The target is an RND transporter from Desulfovibrio sp. An276.

Target sequence: MSLFSGGRHMAAKEEADAQYREALADYKRTVSDAFRAMREALDNNRRSREVYASKRRQVEDLARSNDILEKQYQVGVTSVMDLLDVRRQLQAAQQEEAQARFEVYSAVISICRELGGGWENGEEAGKEGSGASGKAD

Starting minibinder sequence: MEELIRKLLRVAAKAKEKYNEVYDMAQEVASLLDSGKLTDDEELDERMDEIVDVFDEFEEYMEEAMEILDELDEALEEKEEEA

In silico complex, binder last:
Amino acid sequence: MSLFSGGRHMAAKEEADAQYREALADYKRTVSDAFRAMREALDNNRRSREVYASKRRQVEDLARSNDILEKQYQVGVTSVMDLLDVRRQLQAAQQEEAQARFEVYSAVISICRELGGGWENGEEAGKEGSGASGKAD
Amino acid sequence: MEELIRKLLRVAAKAKEKYNEVYDMAQEVASLLDSGKLTDDEELDERMDEIVDVFDEFEEYMEEAMEILDELDEALEEKEEEA
């Protein structure tokens, strides 16, 4: 340890320590932001699955109503207007169910995107899968 | 200080393992949805619940890693004040 460079070593050490603390704070903030973003993506997926389940039940209920009204129309106890109204409602509900299912898929893709931007090996694993995967034996 | 660094590397390796597991499971669900092979709501819910569970483990390891980083920062502060 050189006596002549002792003062410069102390100043360089303090600068290096300050840079380390800044990098650590930046890293913690980045991790915290990533956790928040991933939690939001997971919550969105849960909510989208709940909506899809609700829309599917609505389709099931309207399909049963349509079956009942078709039978009542065939025996003359309900109007064609009531039957057509239920059919329009069923078709609208089926469109909402299909859109809700697409939202579930989109939510899963959002989770994958959040993961693809996180850990280096995760991102590179997707790009280098052919080299690392090997054949199953 | 060496023991803390060794612990940090071990915890980071575990976090990486859990991250890769979450990534693989999420990709599998996306693939099954895209191909139309995942139509059972109960199976979808189970797969997503497992993804959440493994992500919770990942978070625990990452929180432990950040605690170790705080311990390292405190050790550097003590060394700086000593000098």

Every structure and change in binding described here is a computational prediction, and none was measured.

## Round 1: position 29

What does Val29 to Asp do in the binder's first helix? The design ranks worse than the starting one, which remains the baseline. Val29 rests against target Val108, whereas with Asp the binder cannot be placed with confidence. A likely reason is that a charged group gives up favorable contact with water and gets little back from a hydrocarbon neighbor.

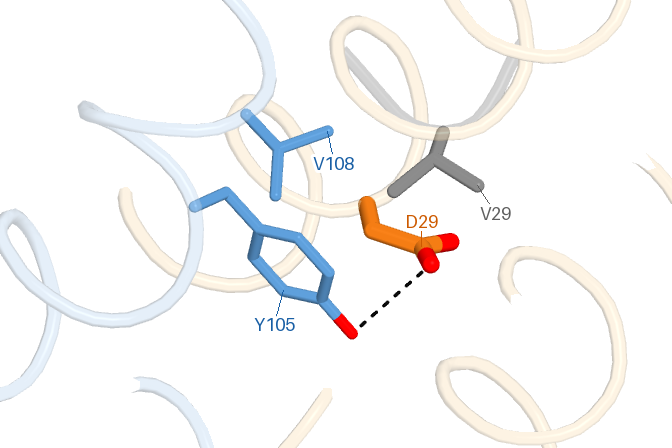
Val29 to Asp near target Tyr105 and Val108, with the old side chain gray, the new one orange and target residues blue. In every panel, a dashed line is a polar contact in that particular model; the text follows the consensus of the predictions, so the two can differ.

## Round 2: position 12

How does Ala12 to Asn, earlier in the same helix, fare? The modelled interface improves greatly, and this design becomes the baseline. Ala12 only grazes target Trp119, while Asn brushes both Trp119 and Tyr27. Its longer, polar side chain may suit the edges of these rings, but such light contacts do not explain so large a gain.

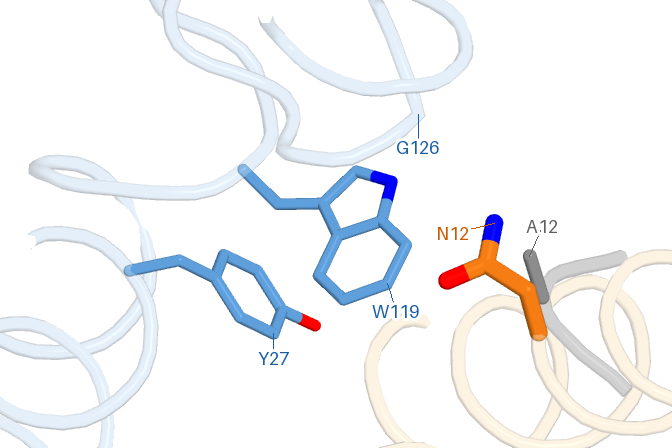
Ala12 to Asn with target Tyr27, Trp119 and Gly126.

## Round 3: positions 34 and 62

What follows from Asp34 to Met in the first helix and Met62 to Lys in the second? The pair ranks better and is carried forward.

Asp34 lies against target Tyr105, whereas Met only skims Ile109. Lys62 keeps the old methionine's contacts with target Val31 and Phe35, presumably through its hydrocarbon stem, but leaves Tyr27 and Trp119. Meanwhile, binder Asn12 settles against target Tyr27 and hydrogen-bonds to it. That rearrangement may help, though neither replacement can be credited separately.

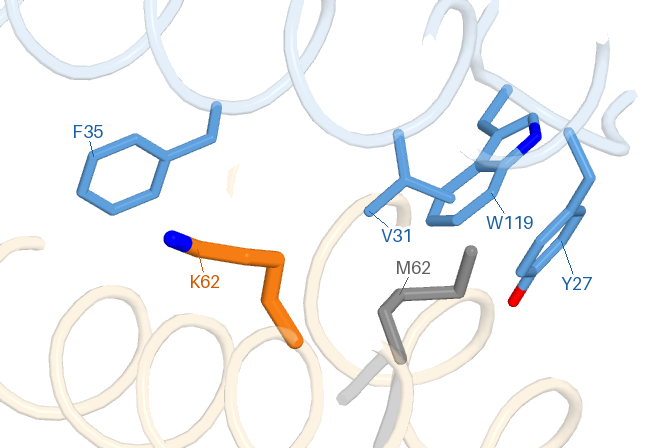
Met62 to Lys with target Tyr27, Val31, Phe35 and Trp119.

## Round 4: positions 44 and 55

What happens with Leu44 to Phe and Phe55 to Leu, both in the second helix? The modelled interface deteriorates sharply, so both are dropped.

Phe44 turns a faint touch on target Val104 into packing against Val104, Tyr105 and Val108. Leu55 keeps target Met38 and Leu42 but loses Phe35 and Arg39, which the original ring also covers. Losing that broad cover may be the cost, or the added bulk at 44 may disturb the fit.

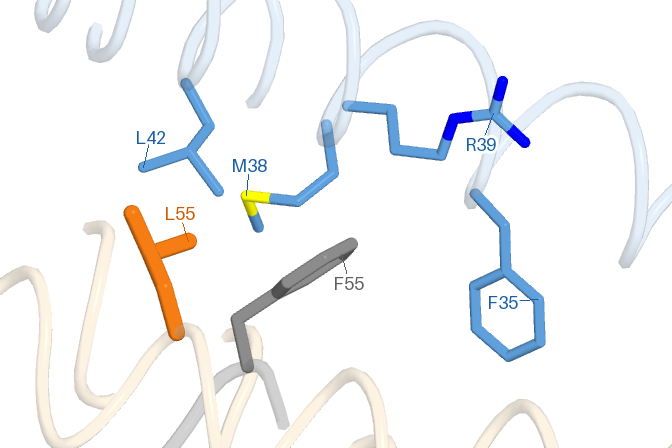
Phe55 to Leu with target Phe35, Met38, Arg39 and Leu42.

## Round 5: position 27

Does Gln27 to Met in the binder's first helix matter? The ranking is about the same, and the baseline keeps Gln. Both side chains lie against target Cys112. They are similar in length, which suggests that reaching the cysteine matters more here than having a polar or nonpolar tip.

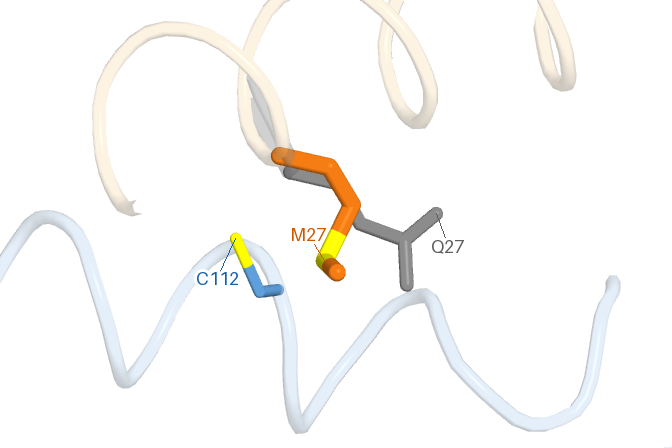
Gln27 to Met with target Cys112.

## Round 6: positions 69 and 76

What comes of Leu69 to Met and Leu76 to Phe, late in the second helix? The modelled interface holds steady, and neither is kept.

Met69 meets the same target residues as Leu: Leu24, Tyr27 and Lys28. Phe76 retains target Tyr20 and Arg21 and extends to Asp17, which also forms a salt bridge with binder Lys79. This stretch seems to accept other nonpolar shapes without rewarding the extra contact.

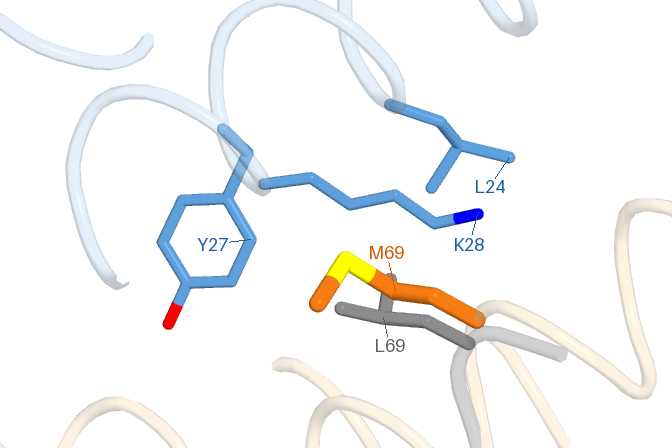
Leu69 to Met with target Leu24, Tyr27 and Lys28.

## Round 7: positions 55 and 58

Where do Phe55 to Tyr and Phe58 to Leu leave the design? It ranks about level with the baseline, which stays.

In the middle of the second helix, Tyr55 preserves the ring's packing and adds a hydrogen bond to the backbone of target Phe35. The smaller Leu58 still meets Phe35 but no longer reaches target Trp119. Binder Asn12 also shifts from target Tyr27 to Trp119. Gains and losses may cancel, or each may be minor.

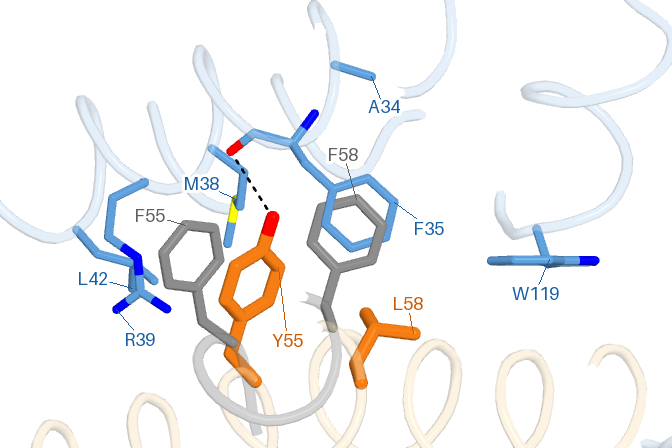
Phe55 to Tyr and Phe58 to Leu with target Phe35, Met38, Arg39, Leu42 and Trp119.

## Round 8: positions 33, 41, 65 and 69

What is the joint effect of Leu33 to Met, Asp41 to Thr, Ala65 to Val and Leu69 to Pro? The design ranks worse, and the set is discarded.

Met33 and Pro69 keep their predecessors' partners, and Val65 gains packing on target Tyr27 and Val31. Thr41, near the start of the second helix, loses the hydrogen bond to target Tyr52 and trades a salt bridge with Arg56 for a hydrogen bond. That lost charge pairing is one suspect. Another is proline, which lacks the backbone NH that helps hold a helix together.

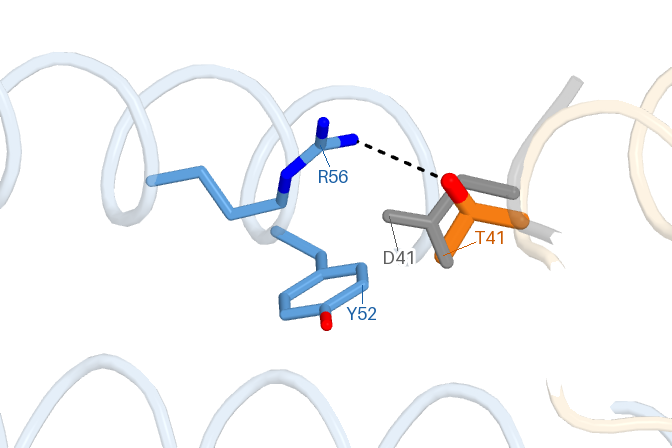
Asp41 to Thr with target Tyr52 and Arg56.

## Round 9: positions 26 and 55

How does the design respond to Ala26 to Trp with Phe55 to Tyr? It ranks far worse, leaving the baseline in place.

Ala26, in the first helix, sits against target Ile111. Trp also reaches target Met38, Ala41 and Leu42 and hydrogen-bonds to the backbone of Val108. However, binder Tyr19 loses its packing on target Leu115, and binder Tyr55 and Lys62 both lose target Phe35. Since Tyr55 was tolerated in round 7, the likelier cause is the bulky Trp wedging neighboring contacts apart.

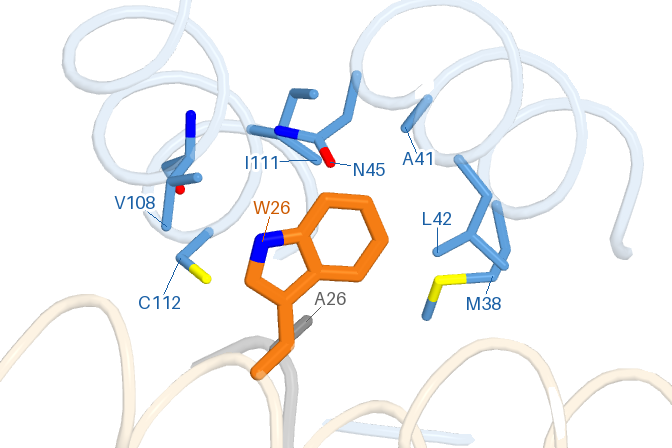
Ala26 to Trp with target Met38, Ala41, Leu42, Val108 and Ile111.

## Round 10: position 19

What does Tyr19 to Phe change in the first helix? The ranking hardly moves, and Tyr stays. Removing the hydroxyl eliminates a hydrogen bond to the backbone of target Leu115, and contacts with Met38 and Gly118 also go. The ring still packs against target Ala34, Leu115 and Trp119, so it appears to supply most of what this position contributes.

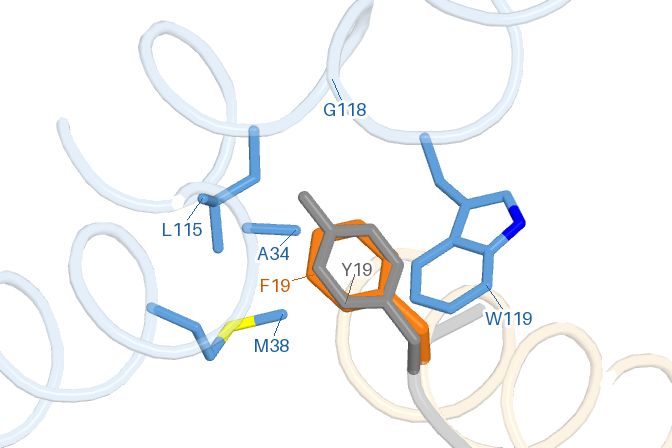
Tyr19 to Phe with target Ala34, Met38, Leu115, Gly118 and Trp119.

## Round 11: positions 23, 27, 33 and 69

What do Tyr23 to Leu, Gln27 to Met, Leu33 to Ile and Leu69 to Ile do together? The modelled interface improves, and all four enter the baseline.

Leu23 keeps target Cys112, Leu115 and Gly116, giving up Gly117. Met27 stays on target Cys112, Ile33 on Tyr105 and Val108, and Ile69 on Leu24, Tyr27 and Lys28. With no new partners, the contacts leave the gain unexplained, although a snugger nonpolar fit is plausible. Met27 alone made no difference earlier, so the other replacements or the combination probably account for it.

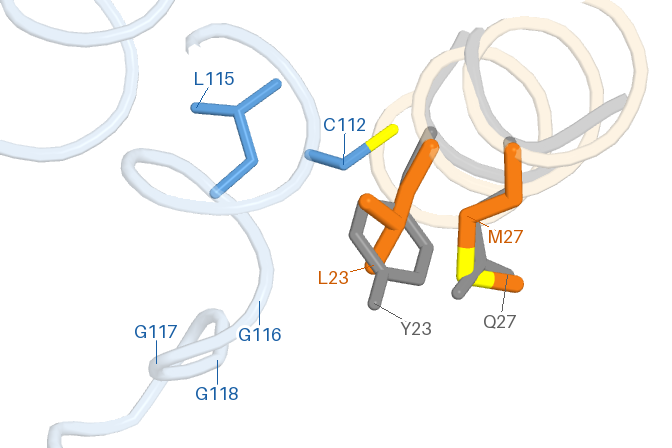
Tyr23 to Leu and Gln27 to Met with target Cys112, Leu115, Gly116 and Gly117.

## Round 12: position 33

How does Ile33 to Lys, near the end of the first helix, compare? It ranks worse, so Ile is retained. Lys still touches target Tyr105, but loses Val108 and brings its positive charge close to Arg101. Lost packing and repulsion probably outweigh a new salt bridge between binder Asp41 and that arginine. Leu, Met and Ile, all nonpolar, each maintain the Val108 contact.

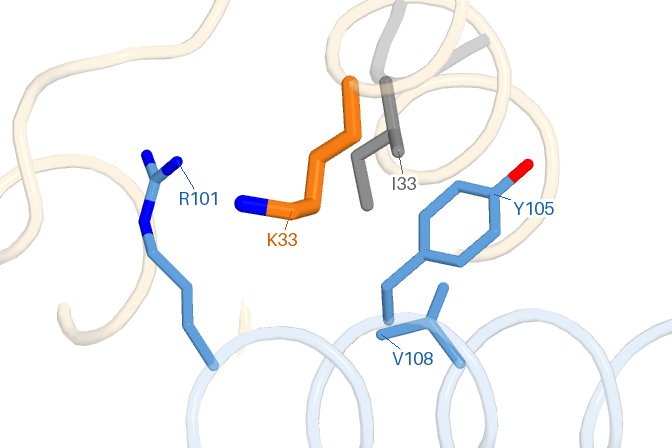
Ile33 to Lys with target Arg101, Tyr105 and Val108.

## Round 13: positions 1, 16, 44 and 66

What results from Met1 to Thr, Lys16 to Asp, Leu44 to Thr and Met66 to Phe? The modelled interface is essentially unchanged in quality, and none is adopted.

Thr1, at the binder's tip, and Thr44 lose what were only glancing contacts. Asp16 gives up the lysine's packing on target Trp119 and its salt bridge with Glu120. Phe66 takes over the methionine's place against target Lys28 and Val31. The Lys16 contacts therefore look dispensable, unless gains elsewhere, such as binder Leu23 reaching target Met38, compensate.

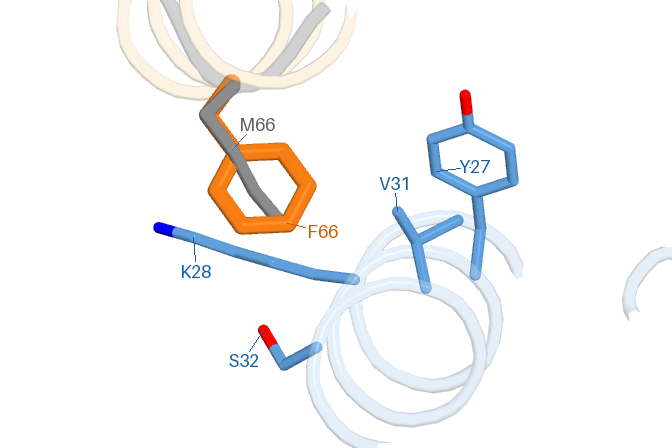
Met66 to Phe with target Tyr27, Lys28, Val31 and Ser32.

## Round 14: position 69

What about Ile69 to Leu, restoring the original residue in the second helix? The two rank about equally, and Ile remains. Both fit against target Leu24, Tyr27 and Lys28, so the side chain's branching seems unimportant. This also suggests that Ile69 contributed little to the gain in round 11.

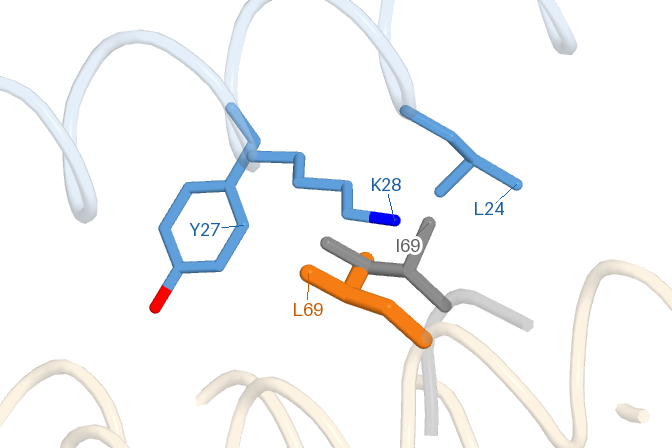
Ile69 to Leu with target Leu24, Tyr27 and Lys28.

## Round 15: position 8

What is the effect of Leu8 to Tyr, early in the first helix? The modelled interface deteriorates, and Leu stays.

Leu8 lightly brushes target Leu24 and Tyr27, whereas Tyr hydrogen-bonds to Tyr27. Farther along, salt bridges form to target Arg39 and Arg49, but binder Ala26 loses target Ile111, and binder Phe55 and Glu59 lose target Phe35. Accommodating the larger ring may sacrifice central packing that is worth more than the new polar contacts.

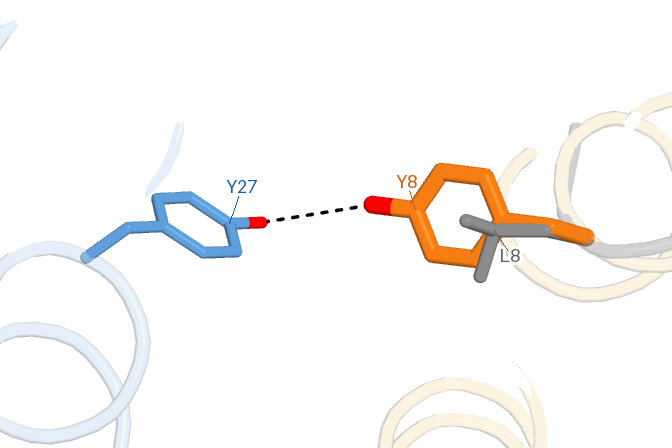
Leu8 to Tyr with target Tyr27, the old binder overlaid on the new pose.

## Round 16: positions 39, 41, 69 and 80

How do Thr39 to Asp, Asp41 to Ile, Ile69 to Trp and Glu80 to Trp fare? Together they rank worse and are set aside.

Asp39, in the loop between the helices, gains a backbone hydrogen bond with target Arg101. Ile41 packs on target Tyr52, Arg101 and Tyr105, but cannot hydrogen-bond to Tyr52 or pair with Arg56. Trp69 loses target Tyr27, and Trp80 finds no lasting partner, shedding both a salt bridge with target Arg21 and an unfavorable closeness to Asp17. As in round 8, removing Asp41 may contribute, but its effect is not isolated.

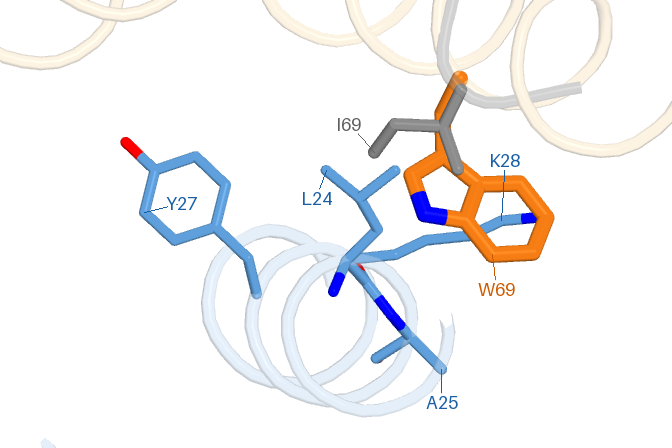
Ile69 to Trp with target Leu24, Ala25, Tyr27 and Lys28.

## Round 17: positions 19, 39, 72 and 80

What follows Tyr19 to Ile, Thr39 to Ser, Leu72 to Gln and Glu80 to Gly? The modelled interface deteriorates, so the baseline stands.

Ile19 keeps target Leu115 and Trp119 but loses the backbone hydrogen bond and the rest of the tyrosine's packing, including Ala34, which Phe retained. Gln72 leaves target Leu24 and only grazes Tyr20, while Ser39 and Gly80 make no stable contact. Reduced nonpolar cover at 19 and 72 is a plausible cause, and glycine may also loosen the helix end.

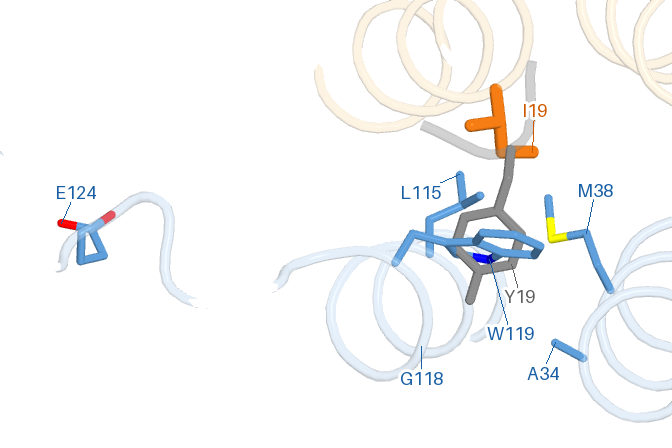
Tyr19 to Ile with target Ala34, Met38, Leu115, Gly118 and Trp119.

## Round 18: positions 19, 55, 73 and 76

What happens with Tyr19 to Asn, Phe55 to Ile, Asp73 to Glu and Leu76 to His? The design ranks far worse, and none is carried forward.

The binder shifts on the target. Asn19 preserves the hydrogen bond to the backbone of target Leu115 but packs only on that residue. Ile55, like Leu before it, loses target Phe35 and Arg39. Glu73 gains a salt bridge with target Lys28, and His76 a hydrogen bond to Asp17. These additions near the binder's end apparently cannot offset removing both central rings.

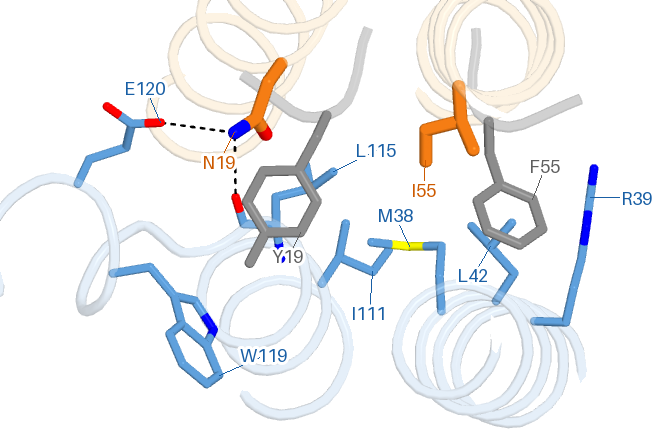
Tyr19 to Asn and Phe55 to Ile with target Met38, Arg39, Leu42, Leu115 and Trp119.

## The resulting design

The best design is the baseline from round 11, which ranks far better than the start and has a confidently predicted interface. It carries Asn12, Leu23, Met27, Ile33, Met34, Lys62 and Ile69.

Final sequence: MEELIRKLLRVNAKAKEKYNEVLDMAMEVASLIMSGKLTDDEELDERMDEIVDVFDEFEEYKEEAMEIIDELDEALEEKEEEA

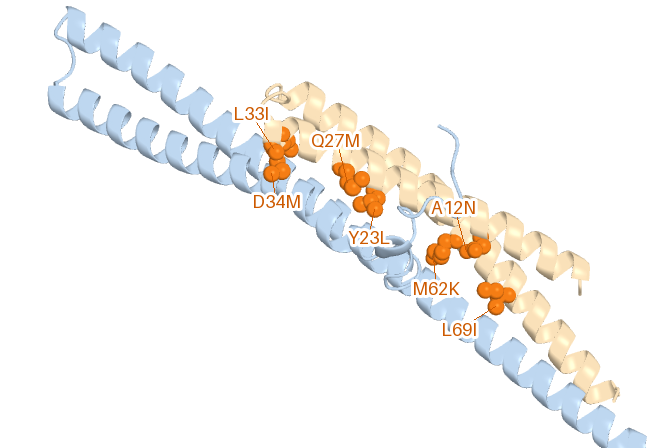
The final complex, with the target pale blue, the binder pale orange and side chains that differ from the start as orange spheres.

## What this target wants

The predictions favor a nonpolar center with aromatic rings at binder positions 19 and 55. The first covers target Ala34, Leu115 and Trp119, and Tyr or Phe serves. The second spans target Phe35, Met38, Arg39 and Leu42. Designs with nonaromatic residues at either position rank worse, though always with other replacements present.

Along the binder's first helix, the models favor Asn12 near target Tyr27, the clearest single gain, and a small residue at 26 against target Ile111. Moderately sized nonpolar side chains suit binder positions 23, 29 and 33, facing the target's stretch from Tyr105 to Gly116. On the second helix, Leu or Ile suits position 69 against target Leu24, and Asp41 appears worth keeping for target Tyr52 and Arg56.

The predictions argue against charge at binder positions 29 and 33, Tyr at 8 and probably Trp at 26. Extra hydrogen bonds or salt bridges are not expected to repay the loss of central packing, particularly around target Phe35.